Editing a minibinder against an archaeal Hsp20 protein

The target is an Hsp20/alpha crystallin family protein from an Altiarchaeales archaeon.

Target sequence: MPFPDFEDWFIFDDDYFIRNALHSRYVEPVTDIFETDDEIIVTMELPGVEEKDIEIKLSQHSLEVIARKLKQYDEICRRYQVERDFDGYYKFLKFVPEIDTKNYKKTYVNGVLEIRLKKKTNKKIRVA

Starting binder sequence: SEKELHKIAQKLLDMAEIALKMFKKDKKLKKYVKDVKKNYKEFNKLFRMVFLGEGGLTPDEDSKVFVKMVKSFGPLHRSAKKAFMRYKKLKAQQ

Backbone model:
């Protein structure tokens, strides 16, 4: 392959690369999103993921979750049927309105991640 | 696809290598070259482990290193871009 146009690299979005790369080995988790007047509540099913391997990145308008699945069987077992044949779970959510990036709560119980985000205003959400 | 990801990652390595070769003796670009070299070392190491099999990783180790490699892309890309942008600015000023 010839080298791509060098000028394209000046406008290339690094976050796009990260998301595209993760989608090569990651799947989107089963996700529910709920809203109250002052909160956004996001739940994600992350079977096979240990809490220490869940990375959460918040910004003013987004939530990004990267959850690497433990691959405990692939070293010592023959594969007969494997339906979770991926490295983990990846979800990127973009919000309107702004969220409070410093005051959120999370729990991880029975393979379900729950994130409670505070809205900075009581405007209704729109999720991208 | 992972094949497409490999191509994009190789192209970033190529861009960084050009910057390191073209700018290594330019005192006005010394700081920028230093940043590119640091980030290149990190990304290239992880790239070789993931795509070229260096290190003989188990599946779980490969999964961990893949995430690290993906995250090291941005720092290298940004530092390489800064070096080329600075070069273009200096060239235009003559």

All structures and outcomes described here are a model's predictions, and none has been verified by measurement.

1. The first design makes D60S and F84L, both in binder helix 3, and predicted affinity is about the same as at the start. Serine gives up the aspartate's salt bridge with target R68 and its hydrogen bond to the target's K71 backbone. Leucine keeps the contact with target F6 but misses F10. These losses seem affordable, but the starting design remains the running best.

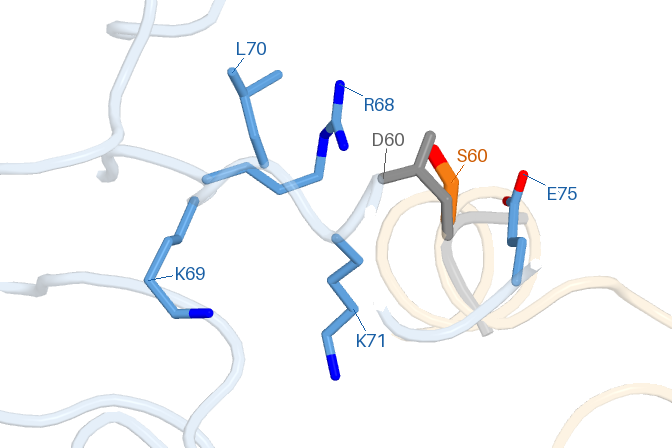
D60S near target R68 and K71, with the old side chain in gray, the new one in orange and target residues in blue. Each close-up shows one of several predicted models, with close polar atoms joined by dashes; the text counts only contacts that most of the models share.

2. I8E and L12V, in helix 1, leave the design about as likely to bind, by the model. Glutamate still lies against target F17, presumably through the nonpolar part of its side chain, while the shorter valine no longer reaches target W9. Neither edit is kept.

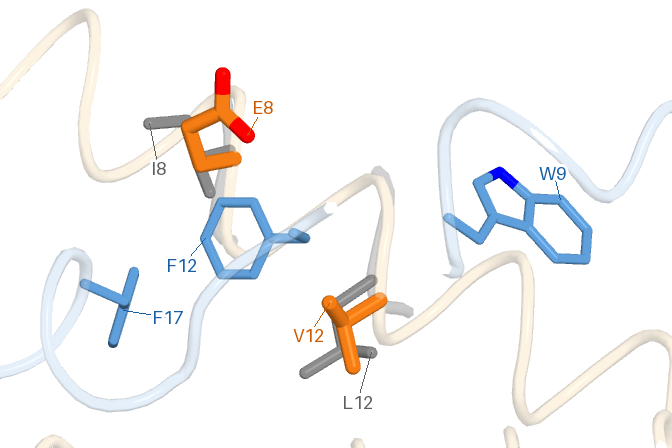
I8E and L12V with target W9, F12 and F17.

3. Combining F66L and F84M in helix 3 is predicted to impair binding severely. Binder F66 had rested against target A21 and R25, and F84 against target F6 and F10. The model cannot place the edited binder reliably, so there are no new contacts to interpret. Leucine was tolerated at 84 in design 1, which casts suspicion on losing the ring at 66, although methionine could also be responsible. Both edits are dropped.

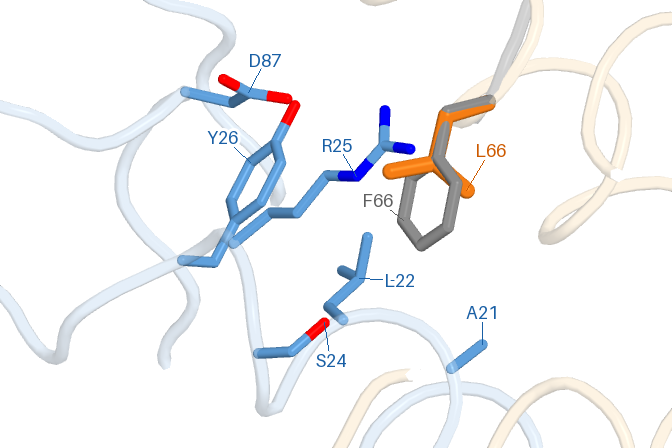
F66L with target A21, R25 and Y26.

4. With L12Q in helix 1 and K64R in helix 3, the design is level with the running best by the score. Glutamine stays against target W9 and adds a hydrogen bond to it. Arginine, like the lysine before it, puts a positive charge beside target R68, so any repulsion remains. Elsewhere, binder H77 loses its hydrogen bonds to target W9 and D14. The pair is set aside.

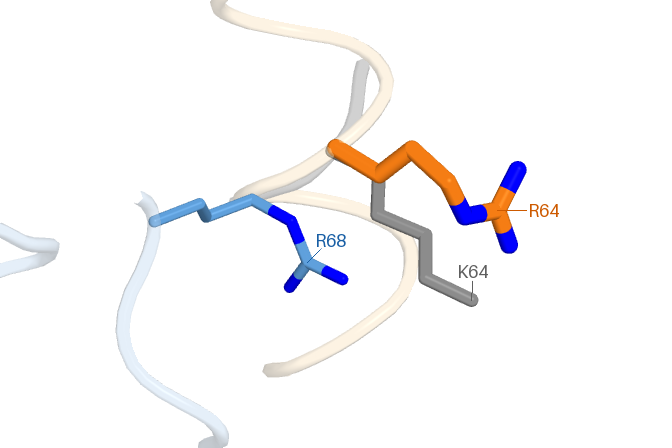
K64R beside target R68.

5. K11R in helix 1 and M85Y in helix 3 are expected to have little effect on affinity. Arginine preserves the lysine's contact with target W9 and adds a salt bridge to D8, while tyrosine replaces methionine against target F10. The extra charge pair brings no evident benefit, and the running best stands.

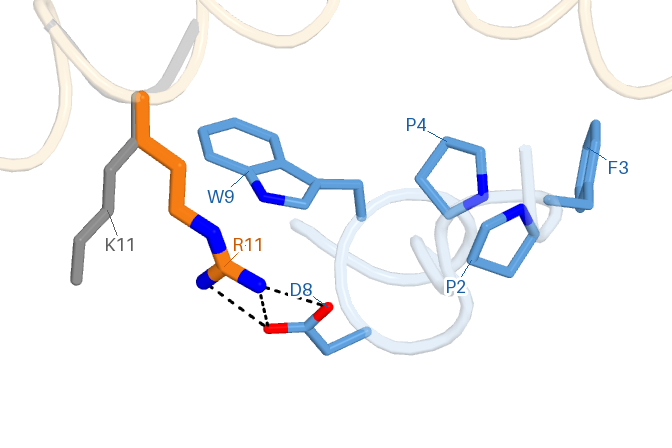
K11R with target D8 and W9.

6. The next design carries K7E in helix 1 and F73R in helix 3, and its predicted affinity is lower. Position 7 makes no lasting contact in either form. Binder F73 had nestled among target W9, F12 and F17; arginine retains F17 but trades the other rings for a salt bridge with D14. Binder H77 meanwhile loses its hold on D14. A charge is probably a poor substitute in this aromatic cluster, though K7E may contribute. Both are discarded.

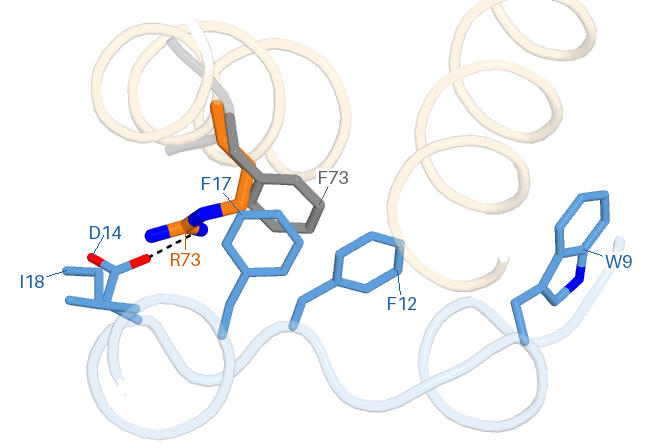
F73R with target W9, F12, D14 and F17.

7. D62E and F73H, both in helix 3, produce no clear change in predicted binding. Glutamate maintains the salt bridge to target R25 but comes close to the like-charged D87. Histidine stays against target F12 and F17 while losing W9, which suggests that a smaller ring can do much of phenylalanine's job. Neither is carried forward.

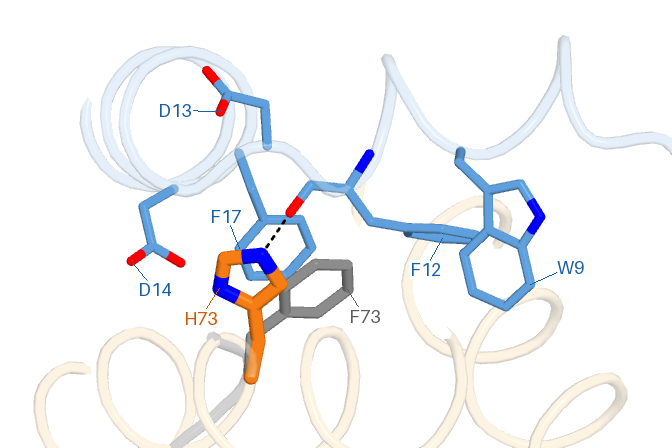
F73H with target W9, F12 and F17.

8. K71Y and F84L, in helix 3, are predicted to improve binding. Lysine at 71 had formed a salt bridge with target E55. Tyrosine instead settles against target I18, L22, K57 and I66 and hydrogen-bonds to E64, so its ring covers a largely nonpolar patch between a helix and the strands. Leucine at 84 holds target F6 and F10 and adds F3. Since F84L brought no gain in design 1, tyrosine is the likelier cause, though it is not tested alone. This design becomes the running best.

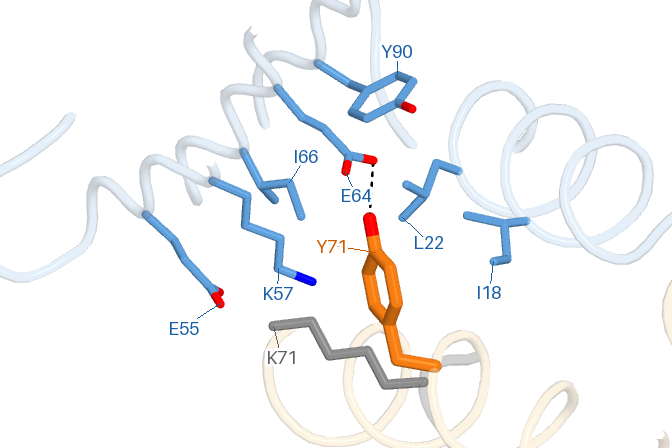
K71Y with target I18, L22, E55, K57, E64 and I66.

9. Adding D62E and H77Y in helix 3 leaves predicted affinity essentially unchanged. The salt bridge from position 62 to target R25 survives. Binder H77 had touched target W9, F12 and D14, with hydrogen bonds to D14 and the W9 backbone. Tyrosine bonds to the backbones of W9 and F12 and spreads over F10, D13, D14 and F17, but gives up the D14 hydrogen bond. The broader footprint yields no net gain, and design 8 stays in place.

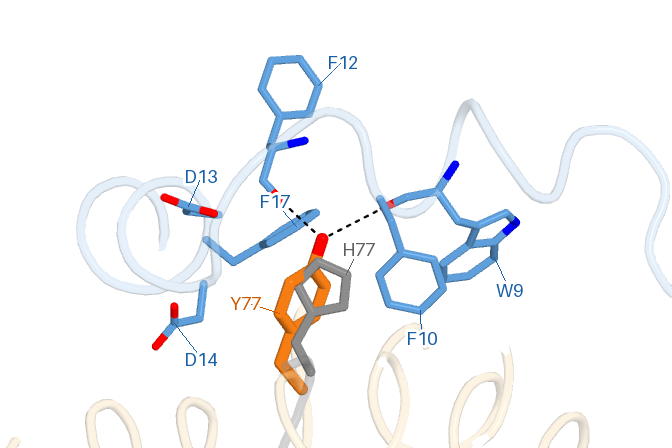
H77Y with target W9, F10, F12, D13, D14 and F17.

10. Pairing N44D in helix 2 with H77Y makes the design less likely to bind, by the model. Neither residue at 44 engages the target. Tyrosine keeps the histidine's contacts with target W9 and F12 but loses D14 altogether, and binder F66 slips off target A21. Those losses could explain the decline, as could an indirect effect of N44D. The edits are not kept.

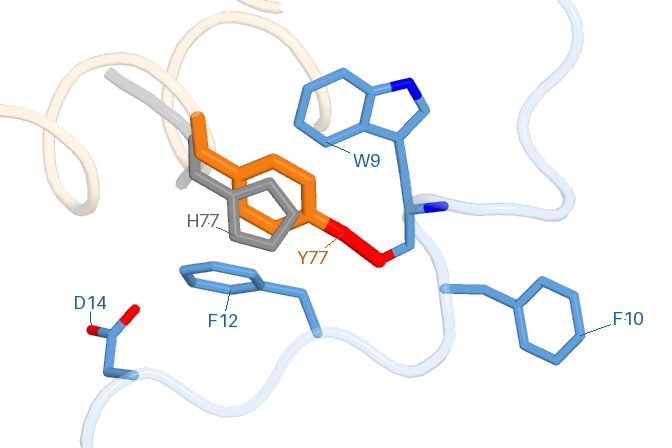
H77Y with target W9, F10, F12 and D14.

11. E42K in helix 2, together with H77Y, is inferior to the running best by the score. Position 42 has no stable target contact before or after its charge reversal. Tyrosine hydrogen-bonds to the backbones of target W9 and F10, but again lacks the histidine's link to D14. Extra backbone bonding apparently does not compensate, although the share due to E42K is unknown. Design 8 remains the running best.

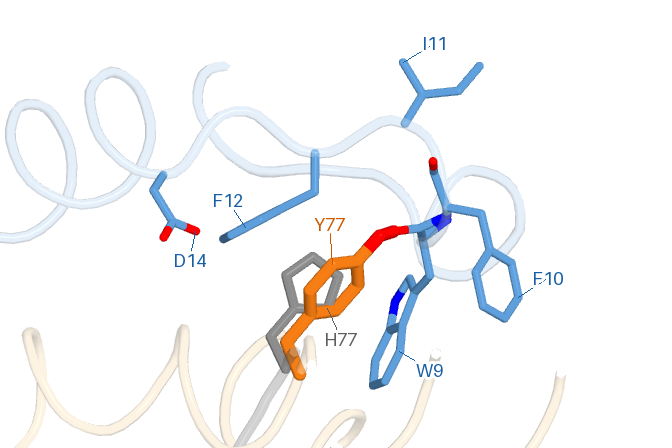
H77Y with target W9, F10, I11, F12 and D14.

12. F73Y and G74K, neighbors in helix 3, are predicted to leave binding much as it was. Of the target rings that phenylalanine touched, tyrosine keeps only F17. Where glycine merely grazed target D14, lysine lies along D14 and I18 and forms a salt bridge with D15. The new contacts may offset the lost aromatic ones, and the pair is left behind.

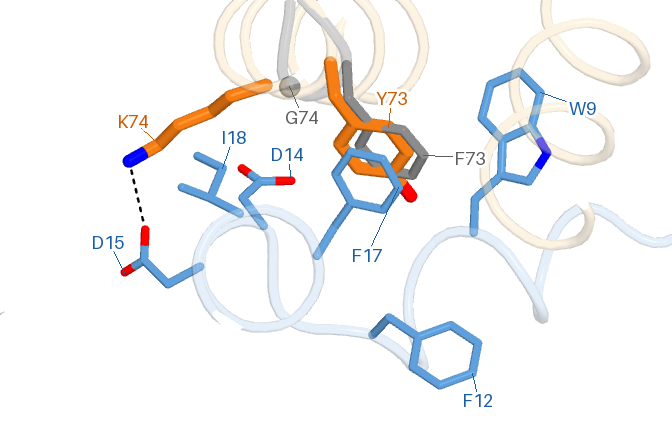
F73Y and G74K with target W9, F12, D14, D15, F17 and I18.

13. E2A and F23A shorten side chains in helix 1, and the design is about as likely to bind, by the model. The salt bridge from position 2 to target R25 disappears, as does the contact from position 23 to target F3. Binder M15 and I18 now reach F3, perhaps making up for the missing ring. Neither original side chain looks essential, but the alanines are not adopted.

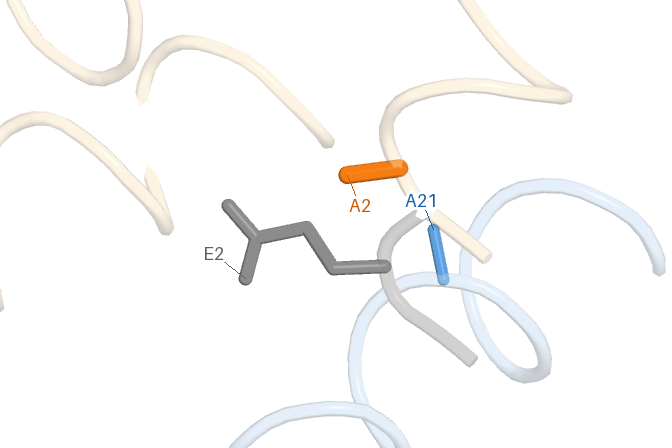
E2A near target A21, with the old binder laid onto the new pose.

14. A19I in helix 1 and V67L in helix 3 are expected to enhance affinity. Alanine at 19 only brushed target F6, and isoleucine finds no consistent partner. At 67, valine's contact with target Y26 gives way to leucine's with I66, on the strand that binder Y71 also touches. Y71 gains a hydrogen bond to target E55 and loses contact with target I18. Leucine's longer nonpolar reach may help, or isoleucine may steady the binder itself; the contacts do not settle it. This is the new running best.

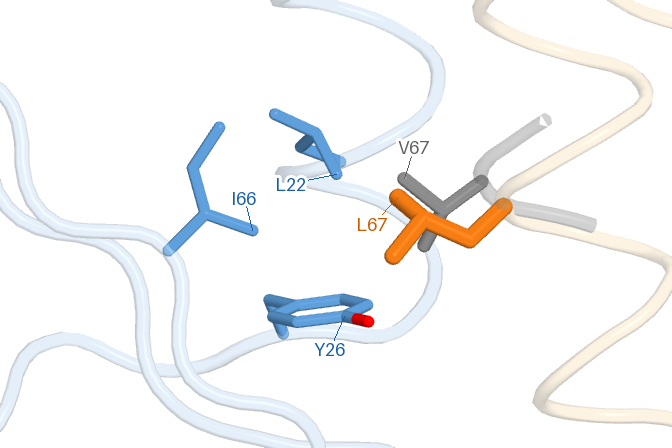
V67L with target L22, Y26 and I66.

15. With E2Y in helix 1 and Y71F in helix 3, predicted affinity is higher. Tyrosine at 2 replaces the salt bridge to target R25 with a hydrogen bond. Phenylalanine at 71, lacking a hydroxyl, gives up the bond to target E55 but lies against both I18 and I66. A nonpolar ring seems sufficient for this patch, though either edit could account for the gain. Both are carried forward in the running best.

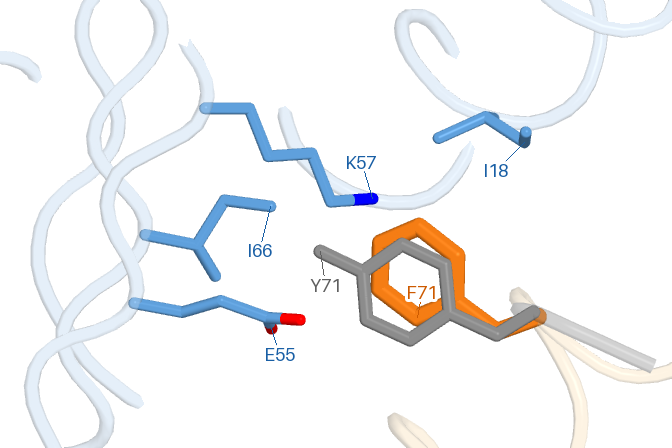
Y71F with target I18, E55, K57 and I66.

16. D62E and H77Y, the helix 3 pair from design 9, are now expected to reduce affinity. Glutamate still pairs with target R25, and tyrosine again exchanges the D14 hydrogen bond for backbone bonding and wider contact. This time binder Y2 loses its bond to R25, and binder L5 leaves target N20 and A21. Loosening the start of helix 1 may explain why a previously neutral pair fares worse here. Design 15 is retained.

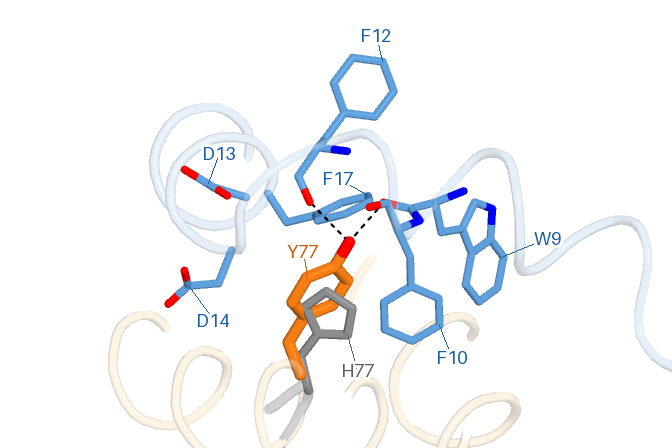
H77Y with target W9, F10, F12, D13, D14 and F17.

17. I8Q in helix 1 plus H77Y is comparable to the running best by the score. Glutamine keeps the isoleucine's contact with target F17, loses F12 and hydrogen-bonds to the W9 backbone. Tyrosine bonds to the target's F12 backbone and touches F10, D13 and D14, without the histidine's hydrogen bonds to W9 and D14. Binder Y2 again loses its bond to target R25. The exchanges appear to balance, and neither edit is kept.

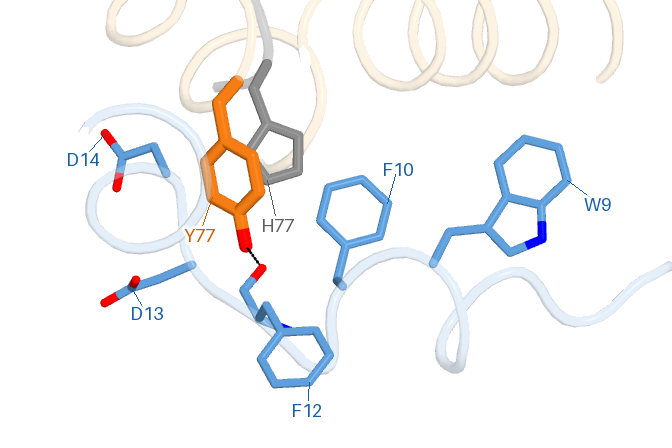
H77Y with target W9, F10, F12, D13 and D14.

The best overall is design 15, which differs from the start by E2Y, A19I, V67L, K71F and F84L and is far more likely to bind, by the model.

Final binder sequence: SYKELHKIAQKLLDMAEIILKMFKKDKKLKKYVKDVKKNYKEFNKLFRMVFLGEGGLTPDEDSKVFLKMVFSFGPLHRSAKKALMRYKKLKAQQ

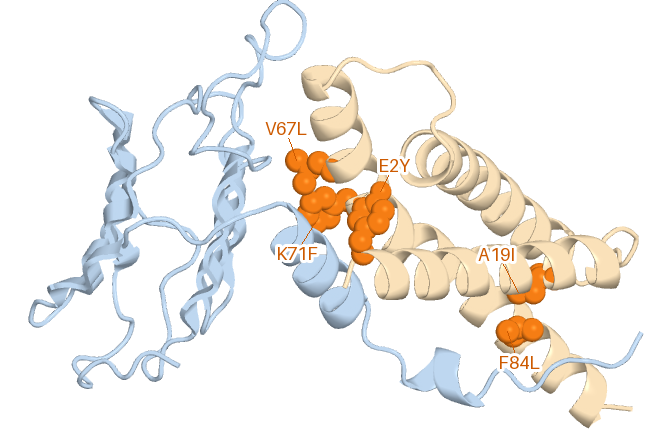
The final complex, with the target in pale blue, the binder in pale orange and side chains that differ from the start as orange spheres.

The predictions favor a binder that covers this target's nonpolar surfaces with helices 1 and 3. Against target I18 and I66, they favor an aromatic ring at binder position 71 and leucine at 67, although each arrived alongside another edit. Position 73 suits a ring facing target W9, F12 and F17, with phenylalanine reaching all of them. Binder L5, I8, L12 and M15 line the same region, though 8 and 12 tolerate polar replacements. Leucine at 84 fits against target F3, F6 and F10, and F66 is best left against target A21 and R25.

Among polar contacts, the predictions favor keeping histidine at 77, which hydrogen-bonds to both target D14 and the W9 backbone; no design with tyrosine there is predicted to improve binding. Target R25 is served by an acidic residue at binder position 62 and, in the best design, tyrosine at 2. The changes to avoid are arginine at 73, replacing F66 and F84 together with leucine and methionine, and adding salt bridges at the expense of aromatic packing.